# Substitutions in a nanobody against a rubrerythrin domain protein

The target is a rubrerythrin diiron-binding domain-containing protein from Eubacteriales. Its site is a helical surface that mixes hydrophobic and charged side chains.

Target sequence: MDMKHGISITTRDRLLRAFEDSMELVRDYQCYSSEIEDDKRVFDVFKEFAEDEGTHASKLLEILKEYDAK

Starting nanobody: QGQLVESGGGLVQPGGSLRLSCADAGDDLRFYPMAWYRQAPGKERELVARIGIAGSTTYADFVKGRFTISRDNAKSTLYLQMNSLKPEDTAMYYCARITHSSSSGDDVAYWGQGTRVTVSA

Computed backbone of the complex, before any changes:
Amino acid sequence: MDMKHGISITTRDRLLRAFEDSMELVRDYQCYSSEIEDDKRVFDVFKEFAEDEGTHASKLLEILKEYDAK
Amino acid sequence: QGQLVESGGGLVQPGGSLRLSCADAGDDLRFYPMAWYRQAPGKERELVARIGIAGSTTYADFVKGRFTISRDNAKSTLYLQMNSLKPEDTAMYYCARITHSSSSGDDVAYWGQGTRVTVSA
């Protein structure tokens, strides 16, 4: 638990932050893979990781929506 | 909550083209894997094309390069461009939001109402 400047960080705050971080990684992996022409293995790994991280983001977003529906 | 709405279906001659659209006023489609499925009368619903969150695509073998799935993130709209249409392509076409994809298939969160495509002379 990180209590910063007297402000409580909620579970929803952690979910939102994690979702945003995951989507940032999706964009980074897409960008990295699109720039790689000299190593197919690394291209494929980054392309795969972009989709994997997207799956993490989708799950987090669904949980966030459930929190907001309560 | 989310409600997928397909459009763009219709009657077309063999060899013709159609562009199907799918939107959801309640959800931002860019954050989910999406797919097009189809169902001909008397047949089971079958995958046509899938697009991942990062834009990776998968096509059914029968597509053979004739269809293209895409997503416009700015408009939060999913598309299926269908070219070189054949009578065998006649079916209801459904947009699907995917929960989970594996080698054994898709878990679909929900479906749209469908748009009818008829290919006949």

All structures and binding effects here are computed predictions, not experimental findings. Numbering is sequential along each chain, and residues belong to the nanobody unless marked as the target's. Each variant is made from the parent, the best design so far, and only improvements are carried forward.

## 1. G52Y/A54S/S56Y

How does G52Y/A54S/S56Y fare against the target compared with the parent?

It is predicted to fare far worse. In the parent, these CDR2 residues gather around target E51, with A54 and S56 hydrogen-bonding to it. The variant has no reliable placement, so crowding by the larger side chains is only a guess.

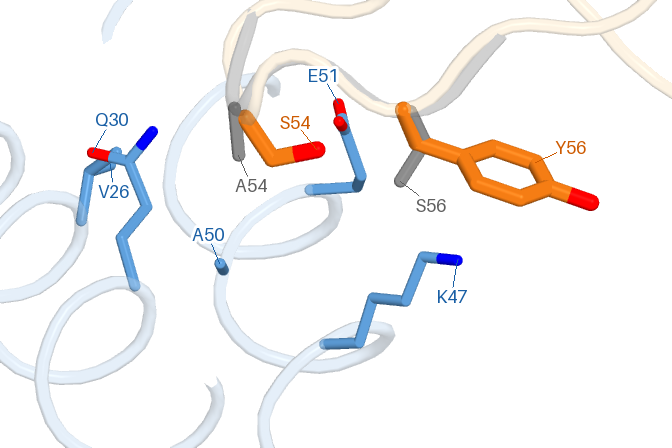
A54S and S56Y overlaid on the parent's pose, with old side chains gray, new ones orange, and target Q30, A50 and E51 blue. These views use one predicted model apiece and draw its polar contacts as dashes; the discussion ignores those that don't recur across predictions.

## 2. S56T

Is it correct to say that S56T outperforms the parent?

No, predicted performance is on par, so serine stays. Threonine retains a hydroxyl and preserves the side-chain and backbone hydrogen bonds to target E51. An added contact with target K47 brings no evident benefit.

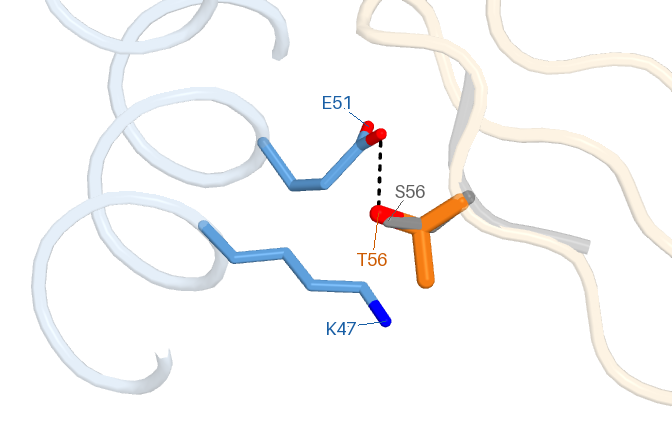
S56T beside target K47 and E51.

## 3. F31I

After F31I, does the nanobody attach better than before?

No, it is predicted to attach less well. In CDR1, F31 rests against a hydrophobic patch of target F19, M23 and L61. The variant cannot be placed confidently, suggesting that a branched hydrophobic group is a poor replacement for the broad ring.

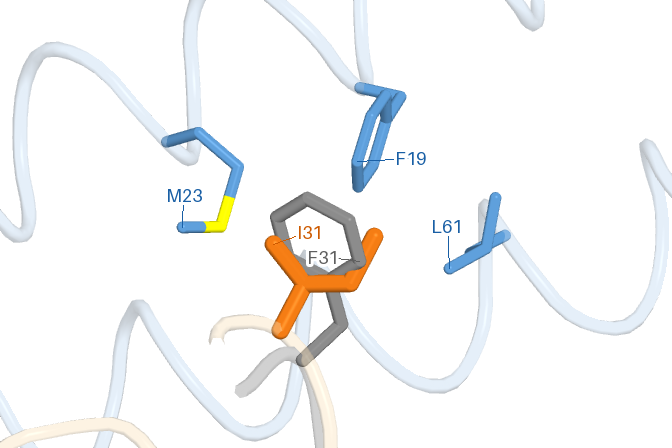
F31I beside target F19, M23 and L61.

## 4. G52N/A54H/S56Y

True or false: G52N/A54H/S56Y changes binding very little?

False; predicted binding deteriorates. Small CDR2 residues around target E51 again become larger, and the pose is uncertain. The loop may lack room, though no single substitution can be blamed.

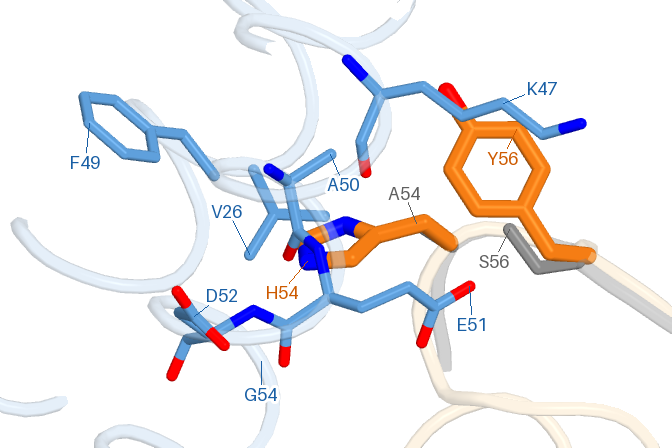
A54H and S56Y overlaid on the parent's pose near target K47, A50 and E51.

## 5. I53V

Would one expect I53V to bind less well than the parent?

No, better binding is expected, and this becomes the parent. Valine keeps the backbone hydrogen bond to target E51 and the contact with target G54, and also meets target M23. The shorter side chain may fit more snugly against the helix.

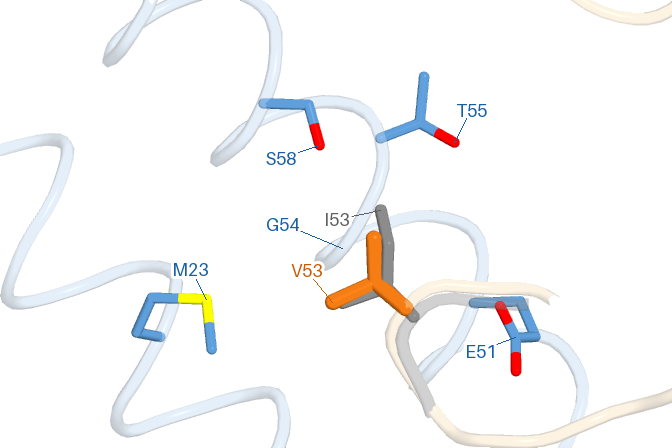
I53V beside target M23, E51 and G54.

## 6. F31L/Y32W/A54Q

Does F31L/Y32W/A54Q help or harm binding?

It greatly harms predicted binding, and no dependable pose emerges. It removes the F31 ring and the Y32 hydroxyl, which suits hydrogen bonding to target E62 and K65, while enlarging A54 beside target A50. Any of these could contribute.

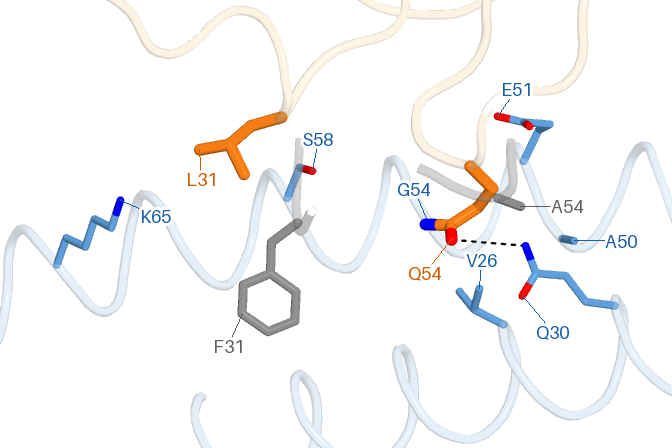
A54Q and F31L with target Q30, A50, E51 and S58.

## 7. D27W/F31T/S56K

How does D27W/F31T/S56K compare with the parent?

It is predicted to fare worse. W27 lies against target K65 but cannot form aspartate's salt bridge. T31 only grazes the hydrophobic patch, and K56 loses the side-chain hydrogen bond to target E51. Y32 also loses its bond to target K65, so the cost may be shared.

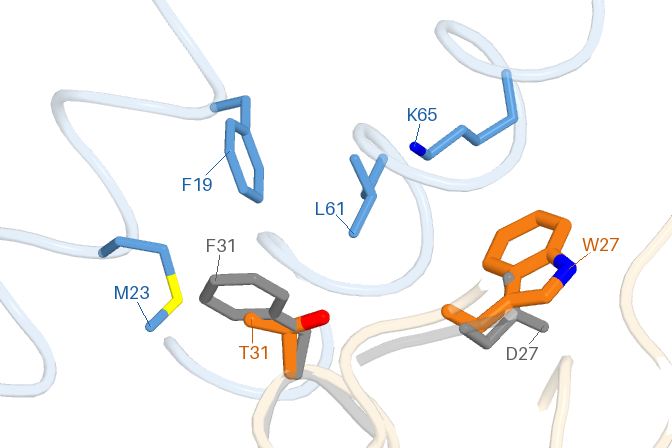
F31T and D27W with target F19, M23, L61 and K65.

## 8. A54V

Is it fair to say that A54V outperforms the parent?

No, it is predicted to underperform by a wide margin. A54 nestles among target Q30, A50 and E51, with its backbone bonded to the glutamine and glutamate. The variant finds no convincing placement, perhaps because the space accepts little beyond a methyl group.

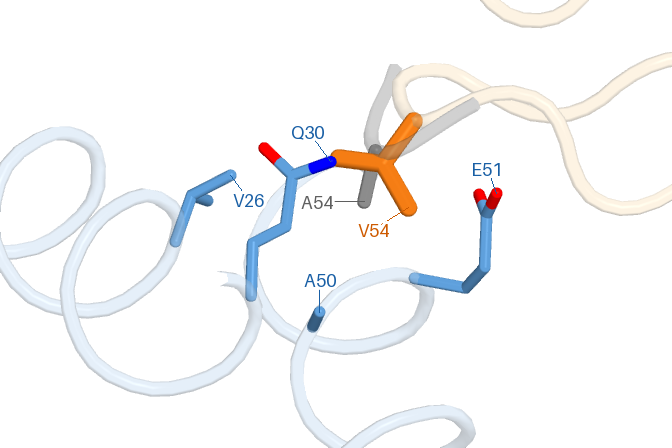
A54V beside target V26, Q30, A50 and E51.

## 9. L29I/F31Y/S56T/H100P

Does the nanobody attach better after L29I/F31Y/S56T/H100P?

Yes, it is predicted to attach better, and all four substitutions carry forward. Y31 preserves the ring's hydrophobic contacts and the backbone bond to target S58, while T56 adds contact with target K47. In CDR3, P100 brushes target T55 and K59, where histidine has no lasting contact. Position 29 makes none either way. Individual contributions cannot be separated here.

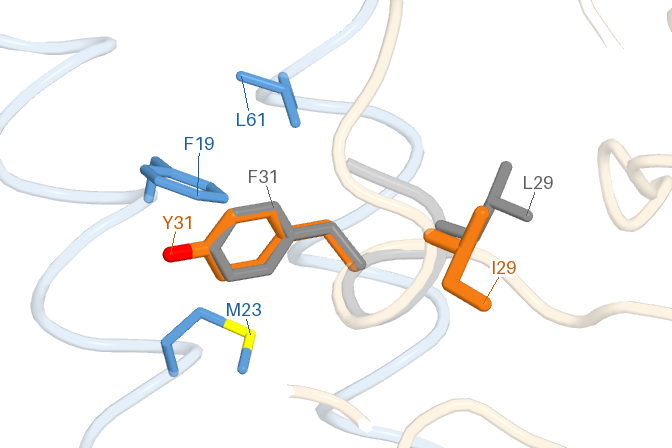
F31Y and L29I with target F19, M23 and L61.

## 10. R30E/T99V/V108I

True or false: R30E/T99V/V108I makes little difference to binding?

False; predicted binding improves, making this the parent. None of the old residues engages the target steadily. Now E30 forms a salt bridge with target R27 and V99 leans on target E62, while I108 stays uninvolved. D28 takes over the bridge to target K65 from D27, and Y32 and T56 stop packing against target E62 and K47, respectively. The charge reversal plausibly helps, but it is not tested alone.

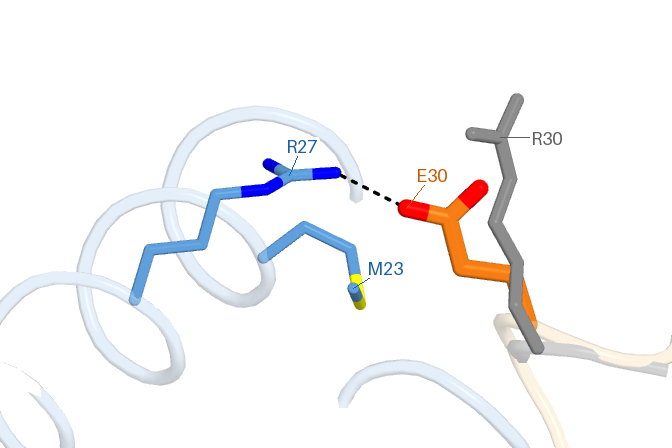
R30E beside target M23 and R27.

## 11. Y31N/P100M/S102D

Would one anticipate weaker binding from Y31N/P100M/S102D?

Yes, much weaker binding is predicted. Small, polar N31 retains only target L61 from the hydrophobic patch and loses the backbone bond to target S58. M100 touches target K59 instead of the target T55 and S58 that the parent's proline now rests on. D102 makes no stable contact, and E30 loses its salt bridge.

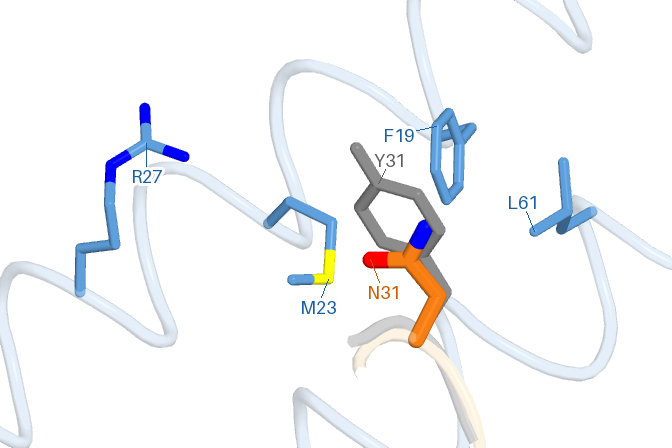
Y31N beside target F19, M23, R27 and L61.

## 12. V53N/R97Y/S102W

Put plainly, does V53N/R97Y/S102W help or harm?

It severely harms modelled binding and leaves the pose unresolved. Asparagine puts a polar group where valine meets target M23, which may be costly. Removing the positive R97 from near target K65 does not rescue the combination, and the effect of bulky W102 is unclear.

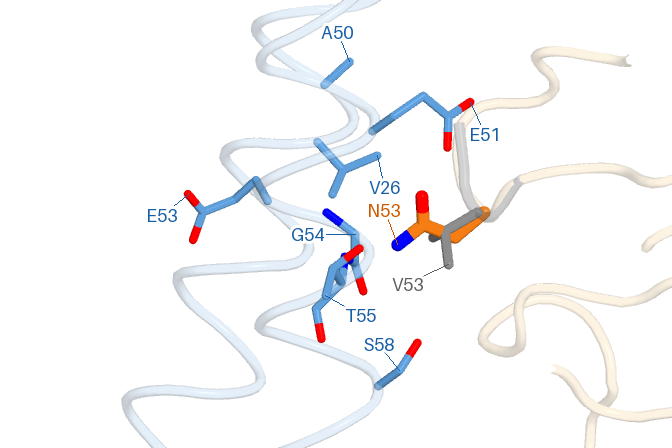
V53N overlaid on the parent's pose near target E51, G54 and T55.

## 13. Y32N

How does Y32N fare relative to the parent?

It is predicted to fare far worse. Y32 lies across target S58 and L61 and hydrogen-bonds to target E62 and K65. Asparagine bonds only to target S58, apparently lacking the reach for the rest. V99 also loses contact with target E62, and a salt bridge from R97 to that glutamate does not compensate.

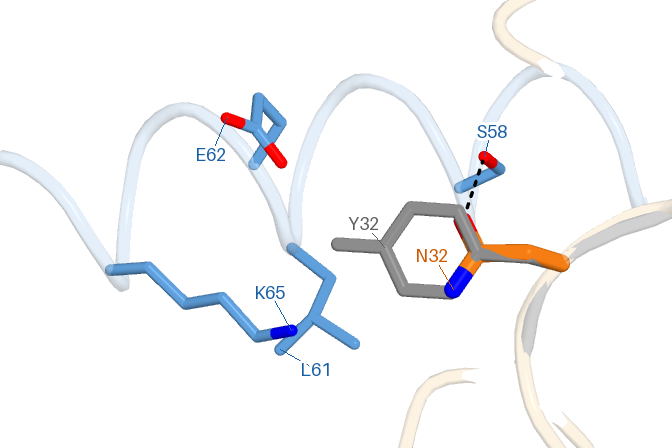
Y32N beside target S58, L61, E62 and K65.

## 14. P100S

Is it correct that P100S outperforms the parent?

No, it is predicted to underperform. Serine gives up proline's contacts with target T55 and S58. Salt bridges rearrange, with E30 losing target R27, and V99 leaves target E62. Proline's rigid ring may help hold CDR3 against the helix.

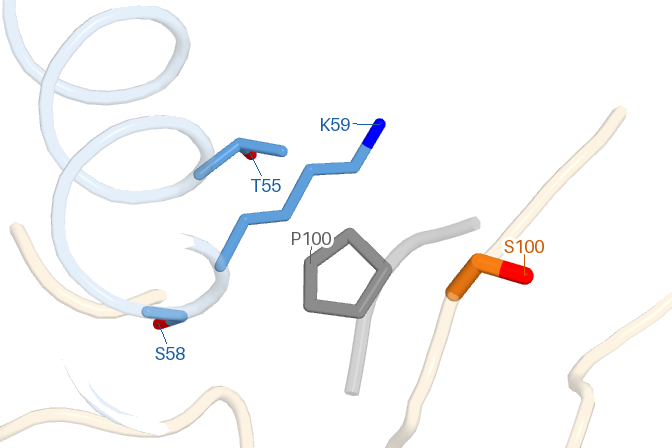
P100S beside target T55, S58 and K59.

## 15. A54S

With A54S, does the nanobody attach better than before?

No, it is predicted to attach far less well. Serine gains a side-chain hydrogen bond to target E51, and R50 gains a salt bridge there. However, position 54 loses its backbone bonds to target Q30 and E51, and V53 loses its own to that glutamate. Even an added hydroxyl seems enough to unseat the loop.

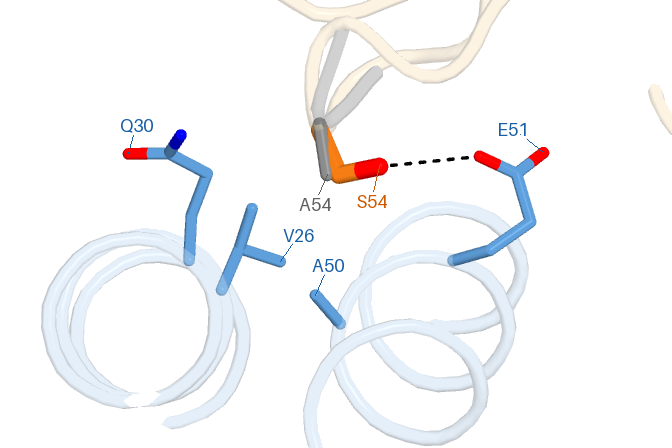
A54S beside target V26, Q30, A50 and E51.

## 16. P100H

True or false: P100H leaves binding nearly unchanged?

False; computed binding deteriorates. Restoring the starting histidine loses the contacts with target T55 and S58, and V99 again leaves target E62, despite gains elsewhere. This single reversal supports a contribution from proline itself.

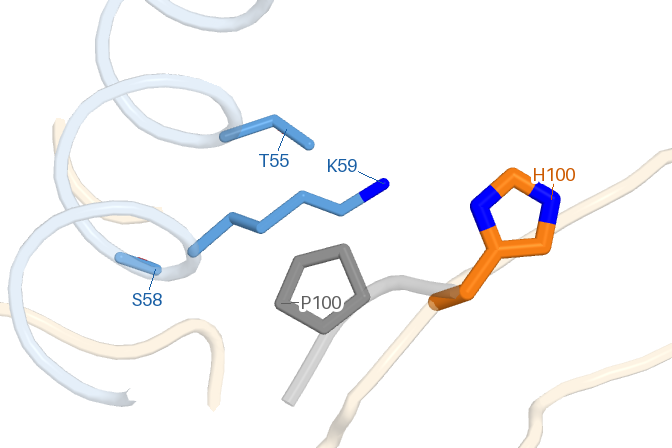
P100H beside target T55, S58 and K59.

## 17. Y32L/G52L/T56V

Should one expect Y32L/G52L/T56V to bind less well than the parent?

Yes, far weaker binding is expected. The variant removes the hydrogen-bonding hydroxyls of Y32 and T56 and adds bulk at G52, next to target E51. Without a trustworthy pose, these remain only possible causes.

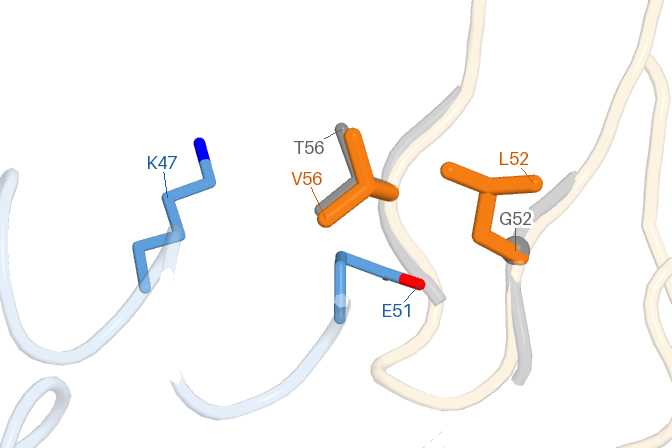
T56V and G52L overlaid on the parent's pose near target K47 and E51.

## 18. V53R/A54N/P100Y/Y110A

Does V53R/A54N/P100Y/Y110A help binding or harm it?

It greatly harms predicted binding. Three compact contact residues grow larger, while Y110, which only skims target E62, shrinks. Crowding in CDR2 would fit the other results at position 54, but the placement is too uncertain to confirm it.

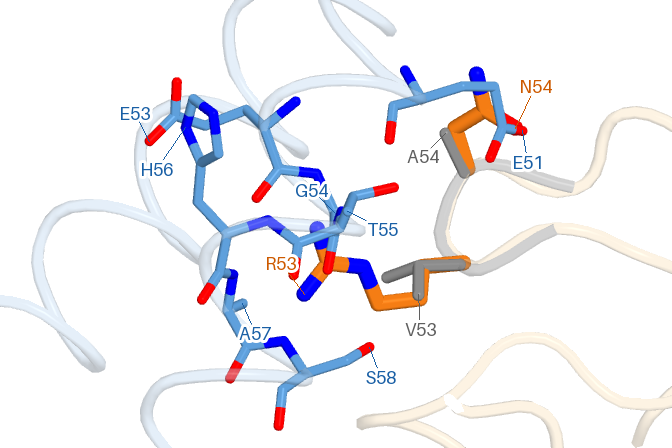
V53R and A54N overlaid on the parent's pose near target E51, G54 and S58.

## The resulting design

The best design is variant 10, which carries L29I/R30E/F31Y/I53V/S56T/T99V/H100P/V108I. It is predicted to bind far better than the starting nanobody, with moderate confidence in its modelled interface.

Final sequence: QGQLVESGGGLVQPGGSLRLSCADAGDDIEYYPMAWYRQAPGKERELVARIGVAGTTTYADFVKGRFTISRDNAKSTLYLQMNSLKPEDTAMYYCARIVPSSSSGDDIAYWGQGTRVTVSA

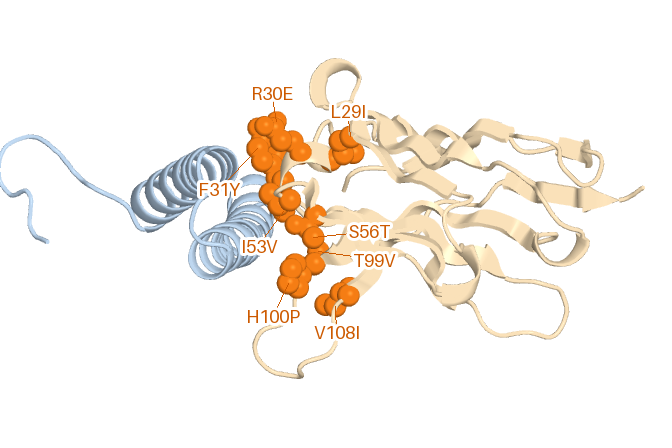
The whole final complex, with the target pale blue, the nanobody pale orange, and side chains that differ from the start as orange spheres.

## What does this target want from a binder?

In CDR1, the predictions favor an aromatic ring at 31 over target F19, M23 and L61, and a tyrosine at 32 reaching target E62 and K65. Acidic residues at 28 and 30 complement target K65 and R27, though their separate value is untested.

In CDR2, they favor compact residues that let the backbone hydrogen-bond to target E51: valine at 53, alanine at 54, and serine or threonine at 56, with glycines retained at 52 and 55. In CDR3, they favor proline at 100 against target T55 and S58, accompanied by valine at 99 on target E62.

They disfavor enlarging A54, removing either CDR1 ring, or replacing P100 with serine or histidine. In these variants, a new hydrogen bond or salt bridge does not make up for losing that close fit.